The binder covers a face of the target made of neighboring strands and the loops that connect them. It is a mixed surface, with greasy patches, exposed backbone and a few charged side chains. The target is a lyase from Nitrosopumilaceae, and the sequence shown may be only one of its domains. The binder is an antibody Fv, a VH paired with a VL.

Target sequence: MNGFLFLISLLVLSTGIAYAQPLDQIHSQITSNDDISAVIQLDWNYDELVKKYEIGCVSCIPNTSYFSTETSFNLKNVTAFPNSSYAMLYIIAYDSNDEIIDAKQILVDIKS

Starting VH and VL: VH: EVQLVESGGGLVQPGGSLKLSCAASGFTFSDYYIHWVRQASGKGLEWVGRINSEAGGSATAYAASMRGRLTISRDDSKNTAFLQMNSLKSDDTAMYYCVINTESNQKQWGQGTLVTVSS VL: DIVMTQSPLSLSVTPGEPASISCRSSQSFFDDLDNGSHEWYLQKPGQSPQPLIYLYYYLASGVPDRFSGSGSGTDFTLKIIRVEAEDAGTYYCMQSGFPRFTFGQGTRLEIK

Predicted structure:
């Protein structure tokens, strides 16, 4: 009885450790904006399992992405699509095997 | 109006090479991702990869299954994207489409070009 | 890698009856926002895929209002309230929330 209950408790504790994801906390800030184009700074938490990040644009102009090993990035000259006040950005976190371990979209109001 | 027209498909022997083209009009080509999607006969749709805008140095990304086998490029002066296929195998037989994401998040697809890999 | 799983893989429907197709992604990277890039396509024999639904809910241009989309997180559904003969074909769900596309395996709809 005691050994069985102890094993169940250990399994619950080890599964609980896996809750934190590399991109759970992303901060975005517009650092320059003339209502046509913007500079957007992104920053997020370090995670030792992440080899690199992919940062880019989902629904904004220009359609591009960048790779970085840092936990912050400045996207310059970001323009919303003509019929939108928003830019949708993305970040993908890759592990040492180039497998995706997290990804998030970030919606930024450029014409607020 | 946005238009995408694929060309360059045809019959090729296993081990051969083929270069597909995607001619584009009706939008500022250099600002957009160009995606390639394929579909083998009687099978599902499969993303092949994309090429980024000129502003991002025209960097590419590929599906894991396509890595090292195919090369996507673009010539913005001709409003054309390309898919270079080398060392072709019979399971590369498919209809190949180019696709863009429009400003409404709807996708615009070309009509496709058929590649047949057969001896 | 994100995997999109459709259910059912085929169905046969009497004209005028409803149809429902579901799709599940292996991960949800959009937990806090209802702005995922989830789409539905219809492919008729010998044709390229035709858009039906984009951004979960919105009908593509020219799509009749007997089609509807719903969903959140990892689960989304296409419904047809009264199936017509012209609705026959293969239905694909797709995720495009990154500038990467992931397709479901397809659902063949036949009209009895």
């Amino acid at each position: 009885m005691n050994g069985f209950l102890f094993l169940i408790s250990l399994l619950v504790l080890s599964t609980g450790i896996a809750y934190a994801q590399p991109l759970d906390q992303i901060h975005s800030q517009i650092t320059s904006n003339d209502d046509i184009s913007a500079v957007i700074q992104l920053d997020w938490n370090y995670d030792e399992l992440v080899k690199k990040y992919e940062i880019g644009c989902v629904s904004c102009i220009p359609n591009t992405s960048y790779f970085s090993t840092e936990t912050s990035f400045n996207l310059k000259n970001v323009t919303a699509f003509p019929n939108s006040s928003y830019a949708m950005l993305y970040i993908i976190a890759y592990d040492s095997n180039d497998e995706i371990i997290d990804a998030k979209q970030i919606l930024v109001d450029i014409k607020s | 109006e946005v238009q995408l027209v694929e060309s360059g498909g045809g019959l090729v022997q296993p081990g051969g090479s083929l270069k597909l083209s995607c001619a584009a009009s009706g939008f500022t080509f250099s600002d957009y991702y160009i995606h390639w999607v394929r579909q083998a006969s009687g099978k599902g749709l499969e993303w092949v990869g994309r090429i980024n805008s000129e502003a991002g140095g025209s960097a590419t990304a590929y599906a894991a299954s396509m890595r090292g086998r195919l090369t996507i490029s673009r010539d913005d002066s001709k409003n054309t994207a390309f898919l270079q296929m080398n060392s072709l195998k019979s399971d590369d037989t498919a209809m190949y489409y180019c696709v863009i994401n429009t400003e409404s998040n709807q996708k615009q697809w070309g009509q496709g070009t058929l590649v047949t890999v057969s001896s | 890698d994100i995997v999109m799983t459709q259910s059912p893989l085929s169905l046969s429907v009497t004209p005028g009856e409803p149809a429902s197709i579901s799709c599940r992604s292996s991960q949800s990277f959009f937990d806090d926002l209802d702005n995922g890039s989830h789409e539905w396509y219809l492919q008729k024999p010998g044709q390229s895929p035709q858009p039906l639904i984009y951004l979960y809910y919105y009908l593509a241009s020219g799509v009749p209002d007997r089609f509807s989309g719903s969903g959140s997180g990892t689960d989304f559904t296409l419904k047809i309230i009264r199936v017509e003969a012209e609705d026959a074909g293969t239905y694909y769900c797709m995720q495009s929330g990154f500038p990467r596309f992931t397709f479901g395996q397809g659902t063949r709809l036949e009209i009895k």

Residues are numbered sequentially along each chain, not by an antibody scheme. None of these binders was ever made or assayed; the structures are models, and every statement about binding is a prediction.

In the starting model, VH sat over the target loop from Val58 to Asn63 and the strand beginning at Thr64. VH Asp31, Tyr32 and Tyr33 lay against Ile61, Asn63 and Thr64, while VH Arg50 formed a salt bridge with target Glu54. VL covered the strand from Ile101 to Val108, and VL Phe98 and Pro99 rested on target Tyr90. Each mutant below was built on the best design so far, here called the working design.

The first mutant combined VH Gly56Ser with VL Asp31Ser and Asp32Asn. Together these mutations probably improve binding, and the mutant became the working design. VH Gly56 had only skimmed Thr64, whereas Ser56 hydrogen-bonded to the backbone of Ser65. The two VL aspartates had made no steady contact. Ser31 now lay against target Ile26 and Lys104 and hydrogen-bonded with Gln105, and Asn32 reached the backbone of Leu107. VL Arg100 lost its salt bridge with Glu54, so the gain had a cost. A likely reason for the net benefit is that small, neutral polar side chains suit this exposed backbone, though the three mutations were not separated.

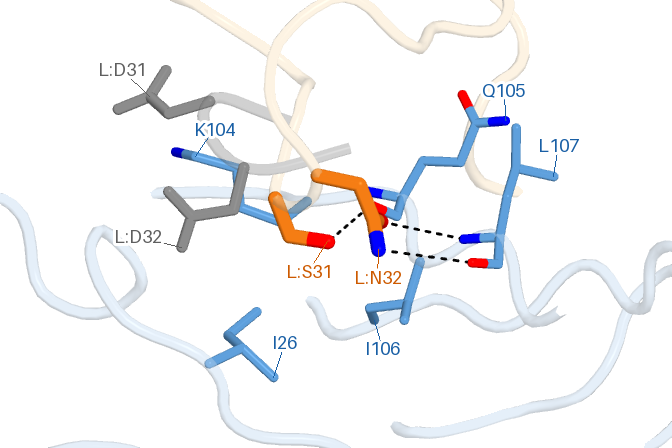
VL Asp31Ser and Asp32Asn near target Ile26, Lys104, Gln105, Ile106 and Leu107, with the old side chains gray, the new ones orange and the target's residues blue. Here and below, any dashes link polar atoms that lie close in one sampled model; only those that persist from model to model count as bonds in the text.

The second mutant carried VH Tyr32Glu with VL Ser28Thr and Ser31Pro. It was predicted to be a much worse binder, and the working design stayed. VH Tyr32 had skimmed Ile61 and Asn63, and Glu32 only grazed Pro62. VL Pro31 lost every contact Ser31 had made, including the backbone pairing with Gln105, and Thr28 touched nothing steadily. VH Asp31 also lost its hold on Ile61 and Asn63. Proline's rigid ring may have been incompatible with the VL pairing, but the mutations came together and none can be blamed alone.

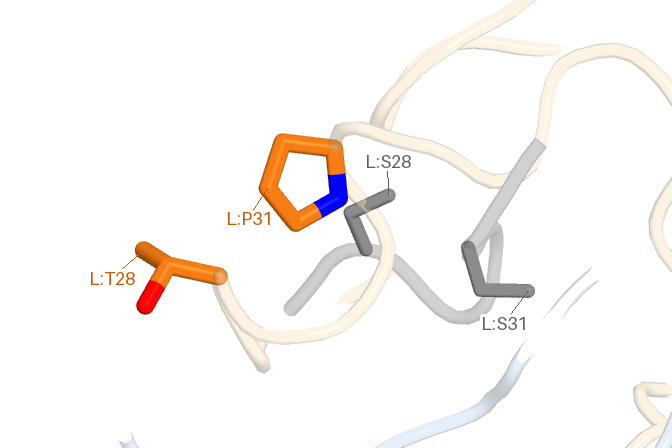
VL Ser31Pro and Ser28Thr, with no target residue close enough to be drawn.

Next came VH Ser56Asp, VL Ser37Asp and VL Pro99Thr. Relative to the working design, this set is likely strongly detrimental to binding the target, and it was dropped. Before the change, VH Ser56 hydrogen-bonded to the backbone of Ser65, VL Ser37 lay on Met88 and used its own backbone to bond with Gln105, and VL Pro99 covered Tyr90. The model of the mutant was too uncertain to show what replaced those contacts. One plausible problem is the new charge at VL position 37, beside the nonpolar Met88.

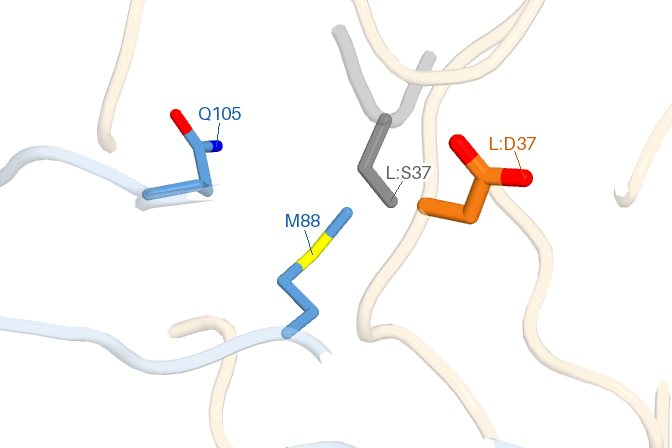
VL Ser37Asp, with target Met88 and Gln105.

Another mutant joined VH Tyr32Gln and Arg50Thr to VL Phe30Glu. Predicted affinity for the target after these mutations was greatly reduced, and the working design was kept. VH Arg50 had held target Glu54 in a salt bridge, which an uncharged threonine cannot do; that is the likeliest single contributor. VH Tyr32 and VL Phe30 had made only light contacts, the latter with Lys104 and Gln105. The mutant's interface could not be modelled reliably, and the three effects remain tangled.

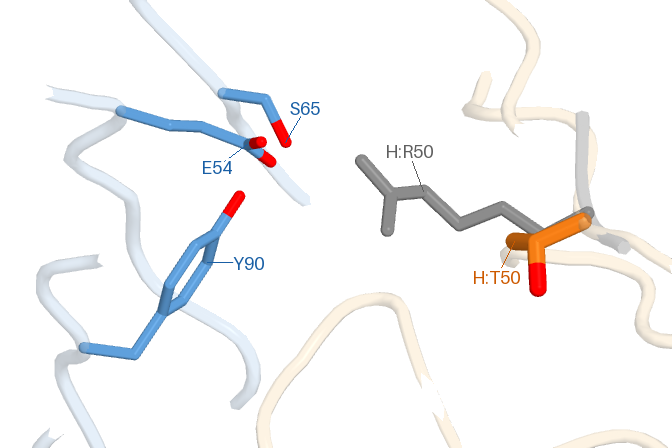
VH Arg50Thr, with target Glu54, Ser65 and Tyr90.

VH Glu103Gln was tested alone. The mutant is likely on par with the working design, which was therefore left unchanged. Glu103, in CDR-H3, had rested against target Pro82, and Gln103 only skimmed it. Glutamine is close to glutamate in size but has no charge, so the prediction suggests that neither the charge nor the fuller contact mattered much here.

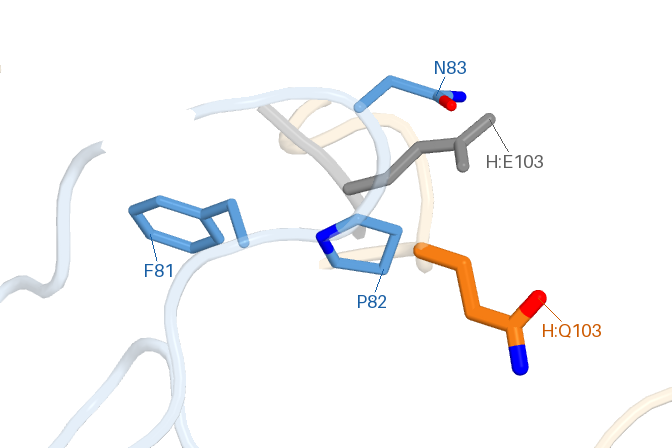
VH Glu103Gln, with target Phe81, Pro82 and Asn83.

VL Phe30Val was also a single mutation. The predicted binding call against the target is no change, and the working design stood. Phe30 had brushed Lys104 and Gln105, while the smaller Val30 settled against Gln105. Both side chains are nonpolar, which may be why one could stand in for the other; an aromatic ring does not seem to be required.

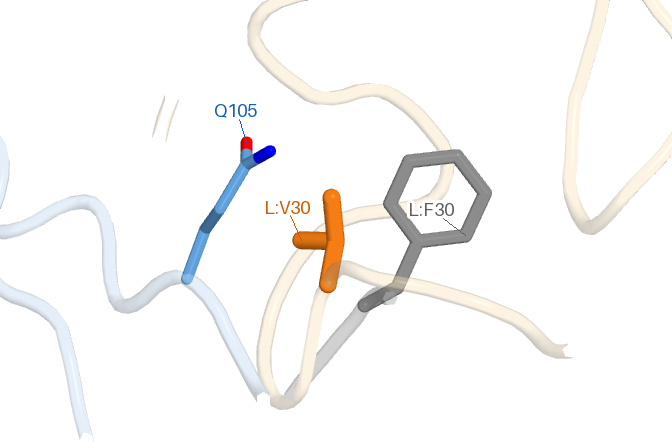
VL Phe30Val, with target Gln105.

A further mutant paired VH Tyr32Glu and Thr102Ile with VL Ser31Gly. This combination probably impairs binding severely, and it was not carried forward. VH Glu32 made no steady contact, and position 102 faced no target residue either before or after. VL Gly31 kept the backbone pairing with Gln105 but lost the side-chain contacts with Ile26, Lys104 and the Gln105 backbone. Glycine has no side chain to replace them, a probable part of the loss. Glu32 was present too, so the share of each is unknown.

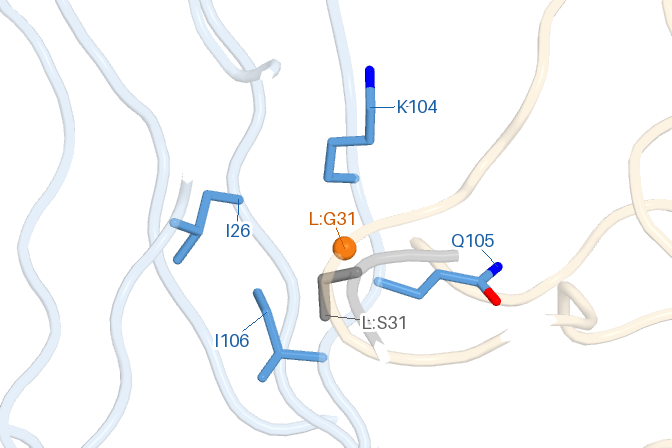
VL Ser31Gly, with target Ile26, Lys104, Gln105 and Ile106.

VH Glu103Asp returned to CDR-H3 with a single mutation. It was predicted to be a better binder and became the working design. The contacts do not explain why: Asp103 only grazed Pro82, where Glu103 had rested more fully, and Gln103 had loosened the same contact without any predicted benefit. Aspartate keeps the negative charge on a shorter side chain, and that combination may suit the site, but the model shows no partner for it.

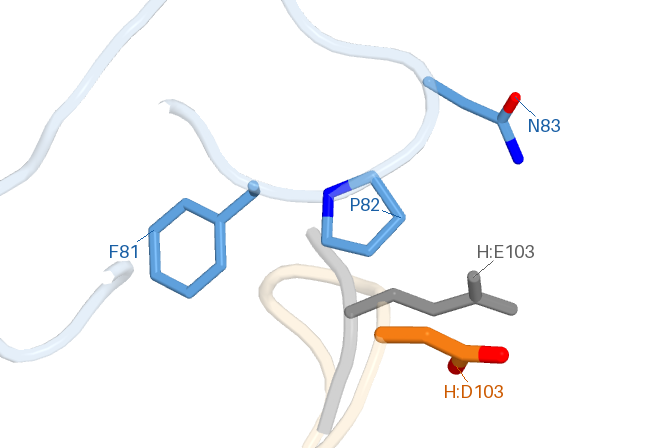
VH Glu103Asp, with target Phe81, Pro82 and Asn83.

The following mutant changed three VH residues: Tyr33Phe, Glu54Lys and Ser104Gly. Relative to the working design, the set is likely beneficial for binding the target, and it was carried forward. Tyr33 had hydrogen-bonded to Ser65 and to the backbone of Thr64. Phe33 gave up those bonds, kept its own backbone bond to Asn63, and lay across Asn63, Thr64 and Ser65. Lys54 made no steady contact, as Glu54 had made none, and position 104 skimmed Phe81 both before and after. Losing the tyrosine hydroxyl may have been tolerable because the ring still covered the strand. The source of the gain cannot be assigned to any one mutation.

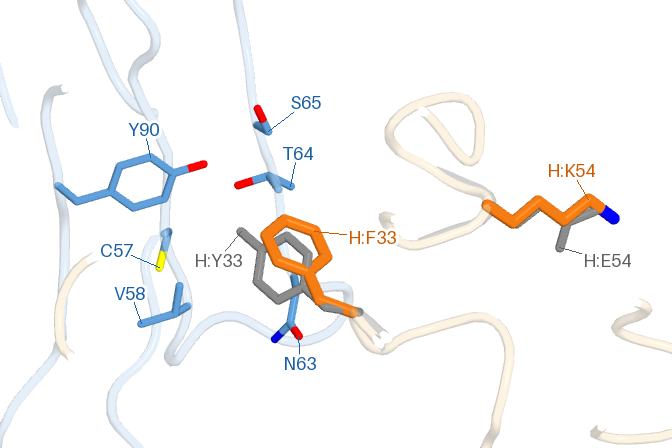
VH Tyr33Phe and Glu54Lys, with target Cys57, Val58, Asn63, Thr64, Ser65 and Tyr90.

VH Tyr32Asp and Gly104Leu were then combined with VL Pro99Asp. Predicted affinity after these mutations was greatly reduced, so the working design remained. In it, VH Tyr32 lay on Ile61 and VL Pro99 sat between Val58 and Tyr90. No dependable model of the mutant's contacts emerged. A charged aspartate is a poor substitute for proline against Val58 and Tyr90, which may have contributed, though the other two mutations could have as well.

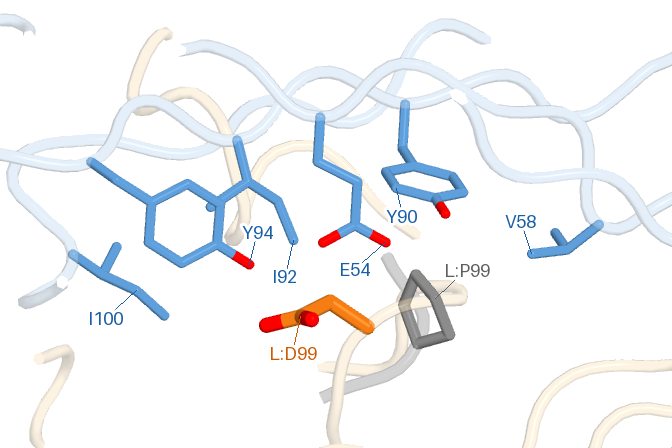
VL Pro99Asp, with target Glu54, Val58, Tyr90, Ile92, Tyr94 and Ile100.

VH Asp31Tyr was tried by itself. The mutant is likely much looser than the working design, and it was set aside. Yet Tyr31 still lay on Ile61 and Pro62 and still paired through its backbone with Asn63, just as Asp31 had. Nearby, VH Asn52 even gained a hydrogen bond to Ser65. The listed contacts therefore leave the loss unexplained; the swap of a small charged side chain for a large aromatic one may carry a cost they do not show.

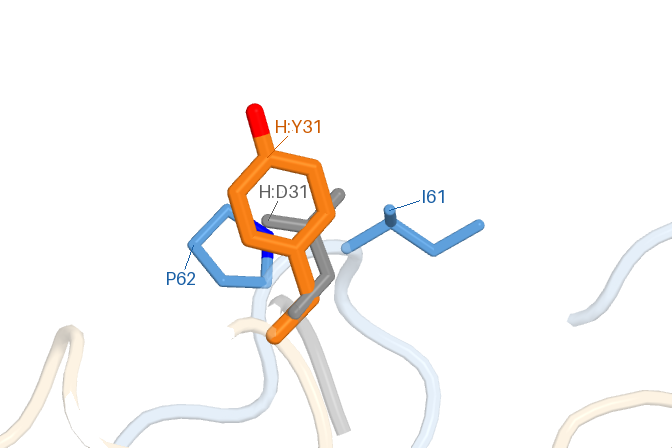
VH Asp31Tyr, with target Ile61 and Pro62.

VL Pro99Gly tested the proline position alone. The predicted binding call against the target is a loss, plain but not extreme, and Pro99 was retained. Proline had covered both Val58 and Tyr90, whereas Gly99 only grazed Tyr90. VL Arg100 picked up a hydrogen bond to Tyr94, which evidently did not compensate. The likely reason is that glycine offers much less nonpolar surface to this patch.

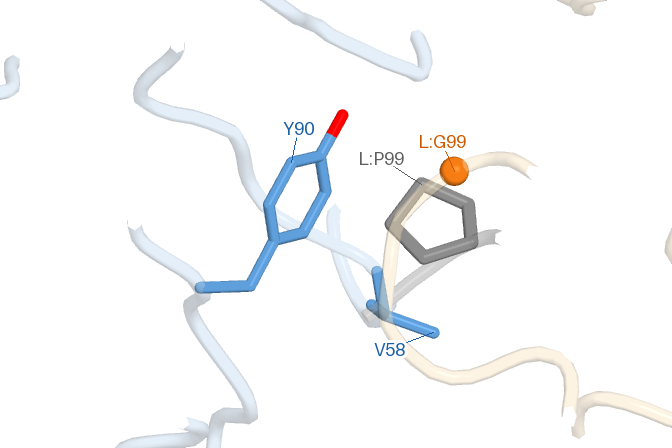
VL Pro99Gly, with target Val58 and Tyr90.

VH Ser56Gln was combined with VL Asn35Tyr and Gln95Arg. Together they probably impair binding by a wide margin, and the working design was kept. VH Ser56 had been hydrogen-bonding to the backbone of Ser65, VL Asn35 had skimmed Leu107, and VL Gln95 had bonded to target Gln105. What became of these contacts could not be modelled with confidence. All three new side chains are larger, so crowding is a reasonable suspicion, but the mutant does not show where.

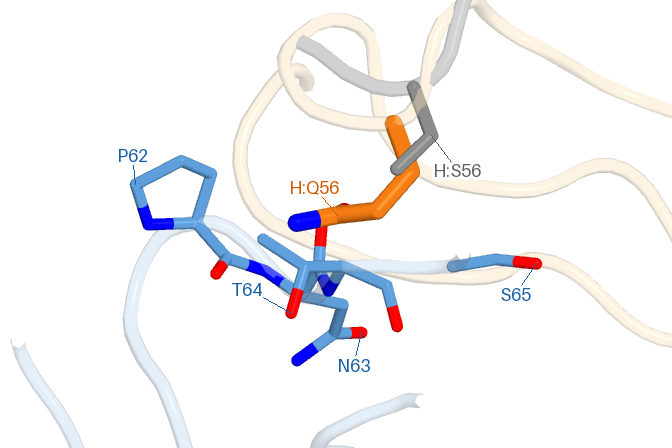
VH Ser56Gln, with target Pro62, Asn63, Thr64 and Ser65.

VL Ser28Tyr was a single mutation in CDR-L1. It was predicted to be a worse binder, by a clear but moderate step, and was not adopted. The backbone of residue 28 kept its hydrogen bond to Lys104, but the new ring gained no recorded contact of its own. Meanwhile VL Gln27 lost its bond to Asp102 and VL Pro99 came away from Val58. The bulk of tyrosine may have disturbed its neighbors without repaying the cost.

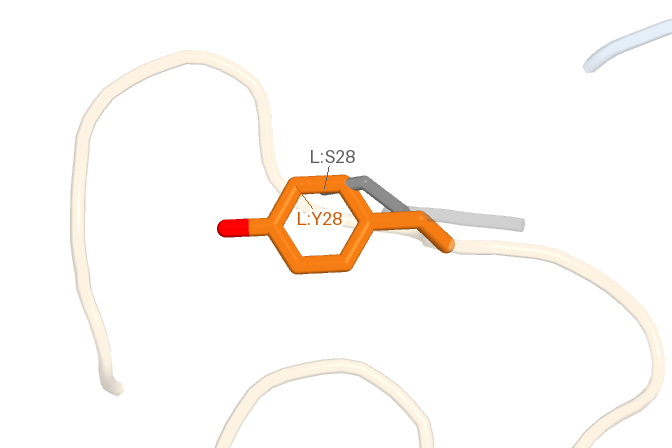
VL Ser28Tyr, with no target residue close enough to be drawn.

VH Ser53Pro was joined with VL Phe98Arg and Pro99Glu. Relative to the working design, this set is likely highly detrimental to binding the target, and it went no further. VH Ser53 had hydrogen-bonded to the backbone of Asn63. VL Phe98 had covered Tyr90, Ile92, Ala103 and Gln105, with Pro99 beside it on Val58 and Tyr90. The mutant's pose was too uncertain to read, but placing two charged side chains on this largely nonpolar patch is a probable cause. The share of each mutation stays open.

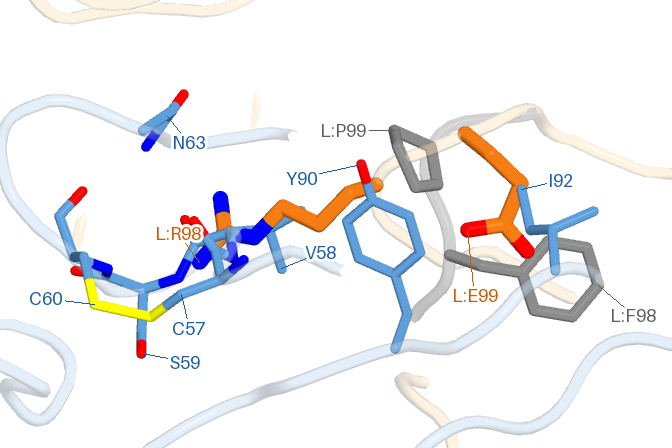
VL Phe98Arg and Pro99Glu, with target Cys57, Val58, Ser59, Cys60, Asn63, Tyr90 and Ile92.

VH Ser53Asn isolated that CDR-H2 position. Predicted affinity for the target was greatly reduced, and Ser53 stayed in place. Asn53 still hydrogen-bonded to the backbone of Asn63, so the bond alone was not enough. Around it, VH Ala55 lost its contact with Pro62 and VL Pro99 lost Val58, while VH Asp103 moved onto Ile61. Asparagine is larger than serine, and the extra size may have upset this close-fitting region.

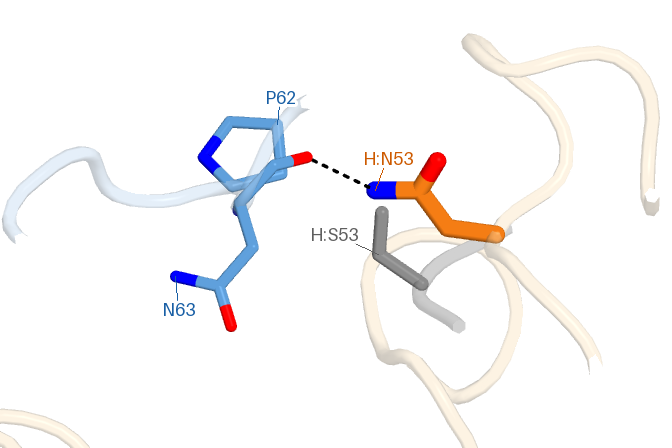
VH Ser53Asn, with target Pro62 and Asn63.

VL Gln95Asn also stood alone. The mutant is likely much looser than the working design, which was left as it was. Gln95 had hydrogen-bonded to target Gln105, and Asn95 made no steady contact. The two side chains share the same amide group, but asparagine is shorter, probably too short to keep the bond. VL Pro99 also came off Val58, and new contacts elsewhere, including VL Leu55 on Phe81, did not make up the difference.

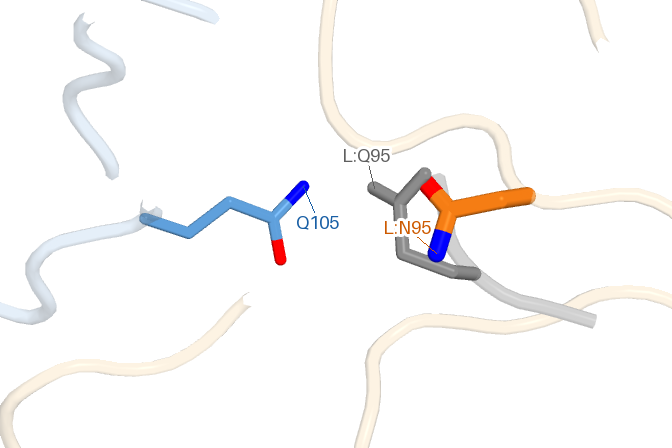
VL Gln95Asn, with target Gln105.

The best design overall was the one that added VH Tyr33Phe, Glu54Lys and Ser104Gly to the earlier gains. It is predicted to bind far better than the start.

Final VH and VL: VH: EVQLVESGGGLVQPGGSLKLSCAASGFTFSDYFIHWVRQASGKGLEWVGRINSKASGSATAYAASMRGRLTISRDDSKNTAFLQMNSLKSDDTAMYYCVINTDGNQKQWGQGTLVTVSS VL: DIVMTQSPLSLSVTPGEPASISCRSSQSFFSNLDNGSHEWYLQKPGQSPQPLIYLYYYLASGVPDRFSGSGSGTDFTLKIIRVEAEDAGTYYCMQSGFPRFTFGQGTRLEIK

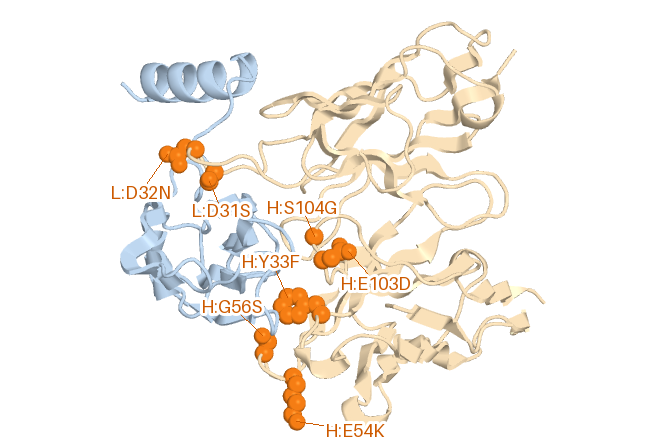
The whole final complex, with the target pale blue, the binder pale orange and the side chains that differ from the start shown as orange spheres.

What this target wants, as far as the predictions favor anything, is a VH that fits closely over Ile61 to Ser65 and a VL that follows the strand around Gln105. On VH, they favor keeping Asp31 and the small Ser53, since single changes there were costly. Phe33 suits the surface of Asn63 to Ser65, and Ser56 offers a compact polar contact to Ser65. Tyr32 is best left aromatic and Arg50 positive to face Glu54, although their replacements were only tried in combinations. At position 103, aspartate looks preferable to glutamate or glutamine, for reasons the contacts do not reveal.

On VL, Gln95 has the right length and polarity for Gln105, and Pro99 gives Val58 and Tyr90 the nonpolar cover they seem to need. Phe98 probably matters for the same reason, but it was never tested alone. Ser31 appears useful both for its backbone pairing and for its small side chain, while position 30 accepts either phenylalanine or valine. The predictions advise against charge on the patch around Tyr90, added bulk at VH position 53 or VL position 28, and trust in a single preserved hydrogen bond as proof that the surrounding fit has survived.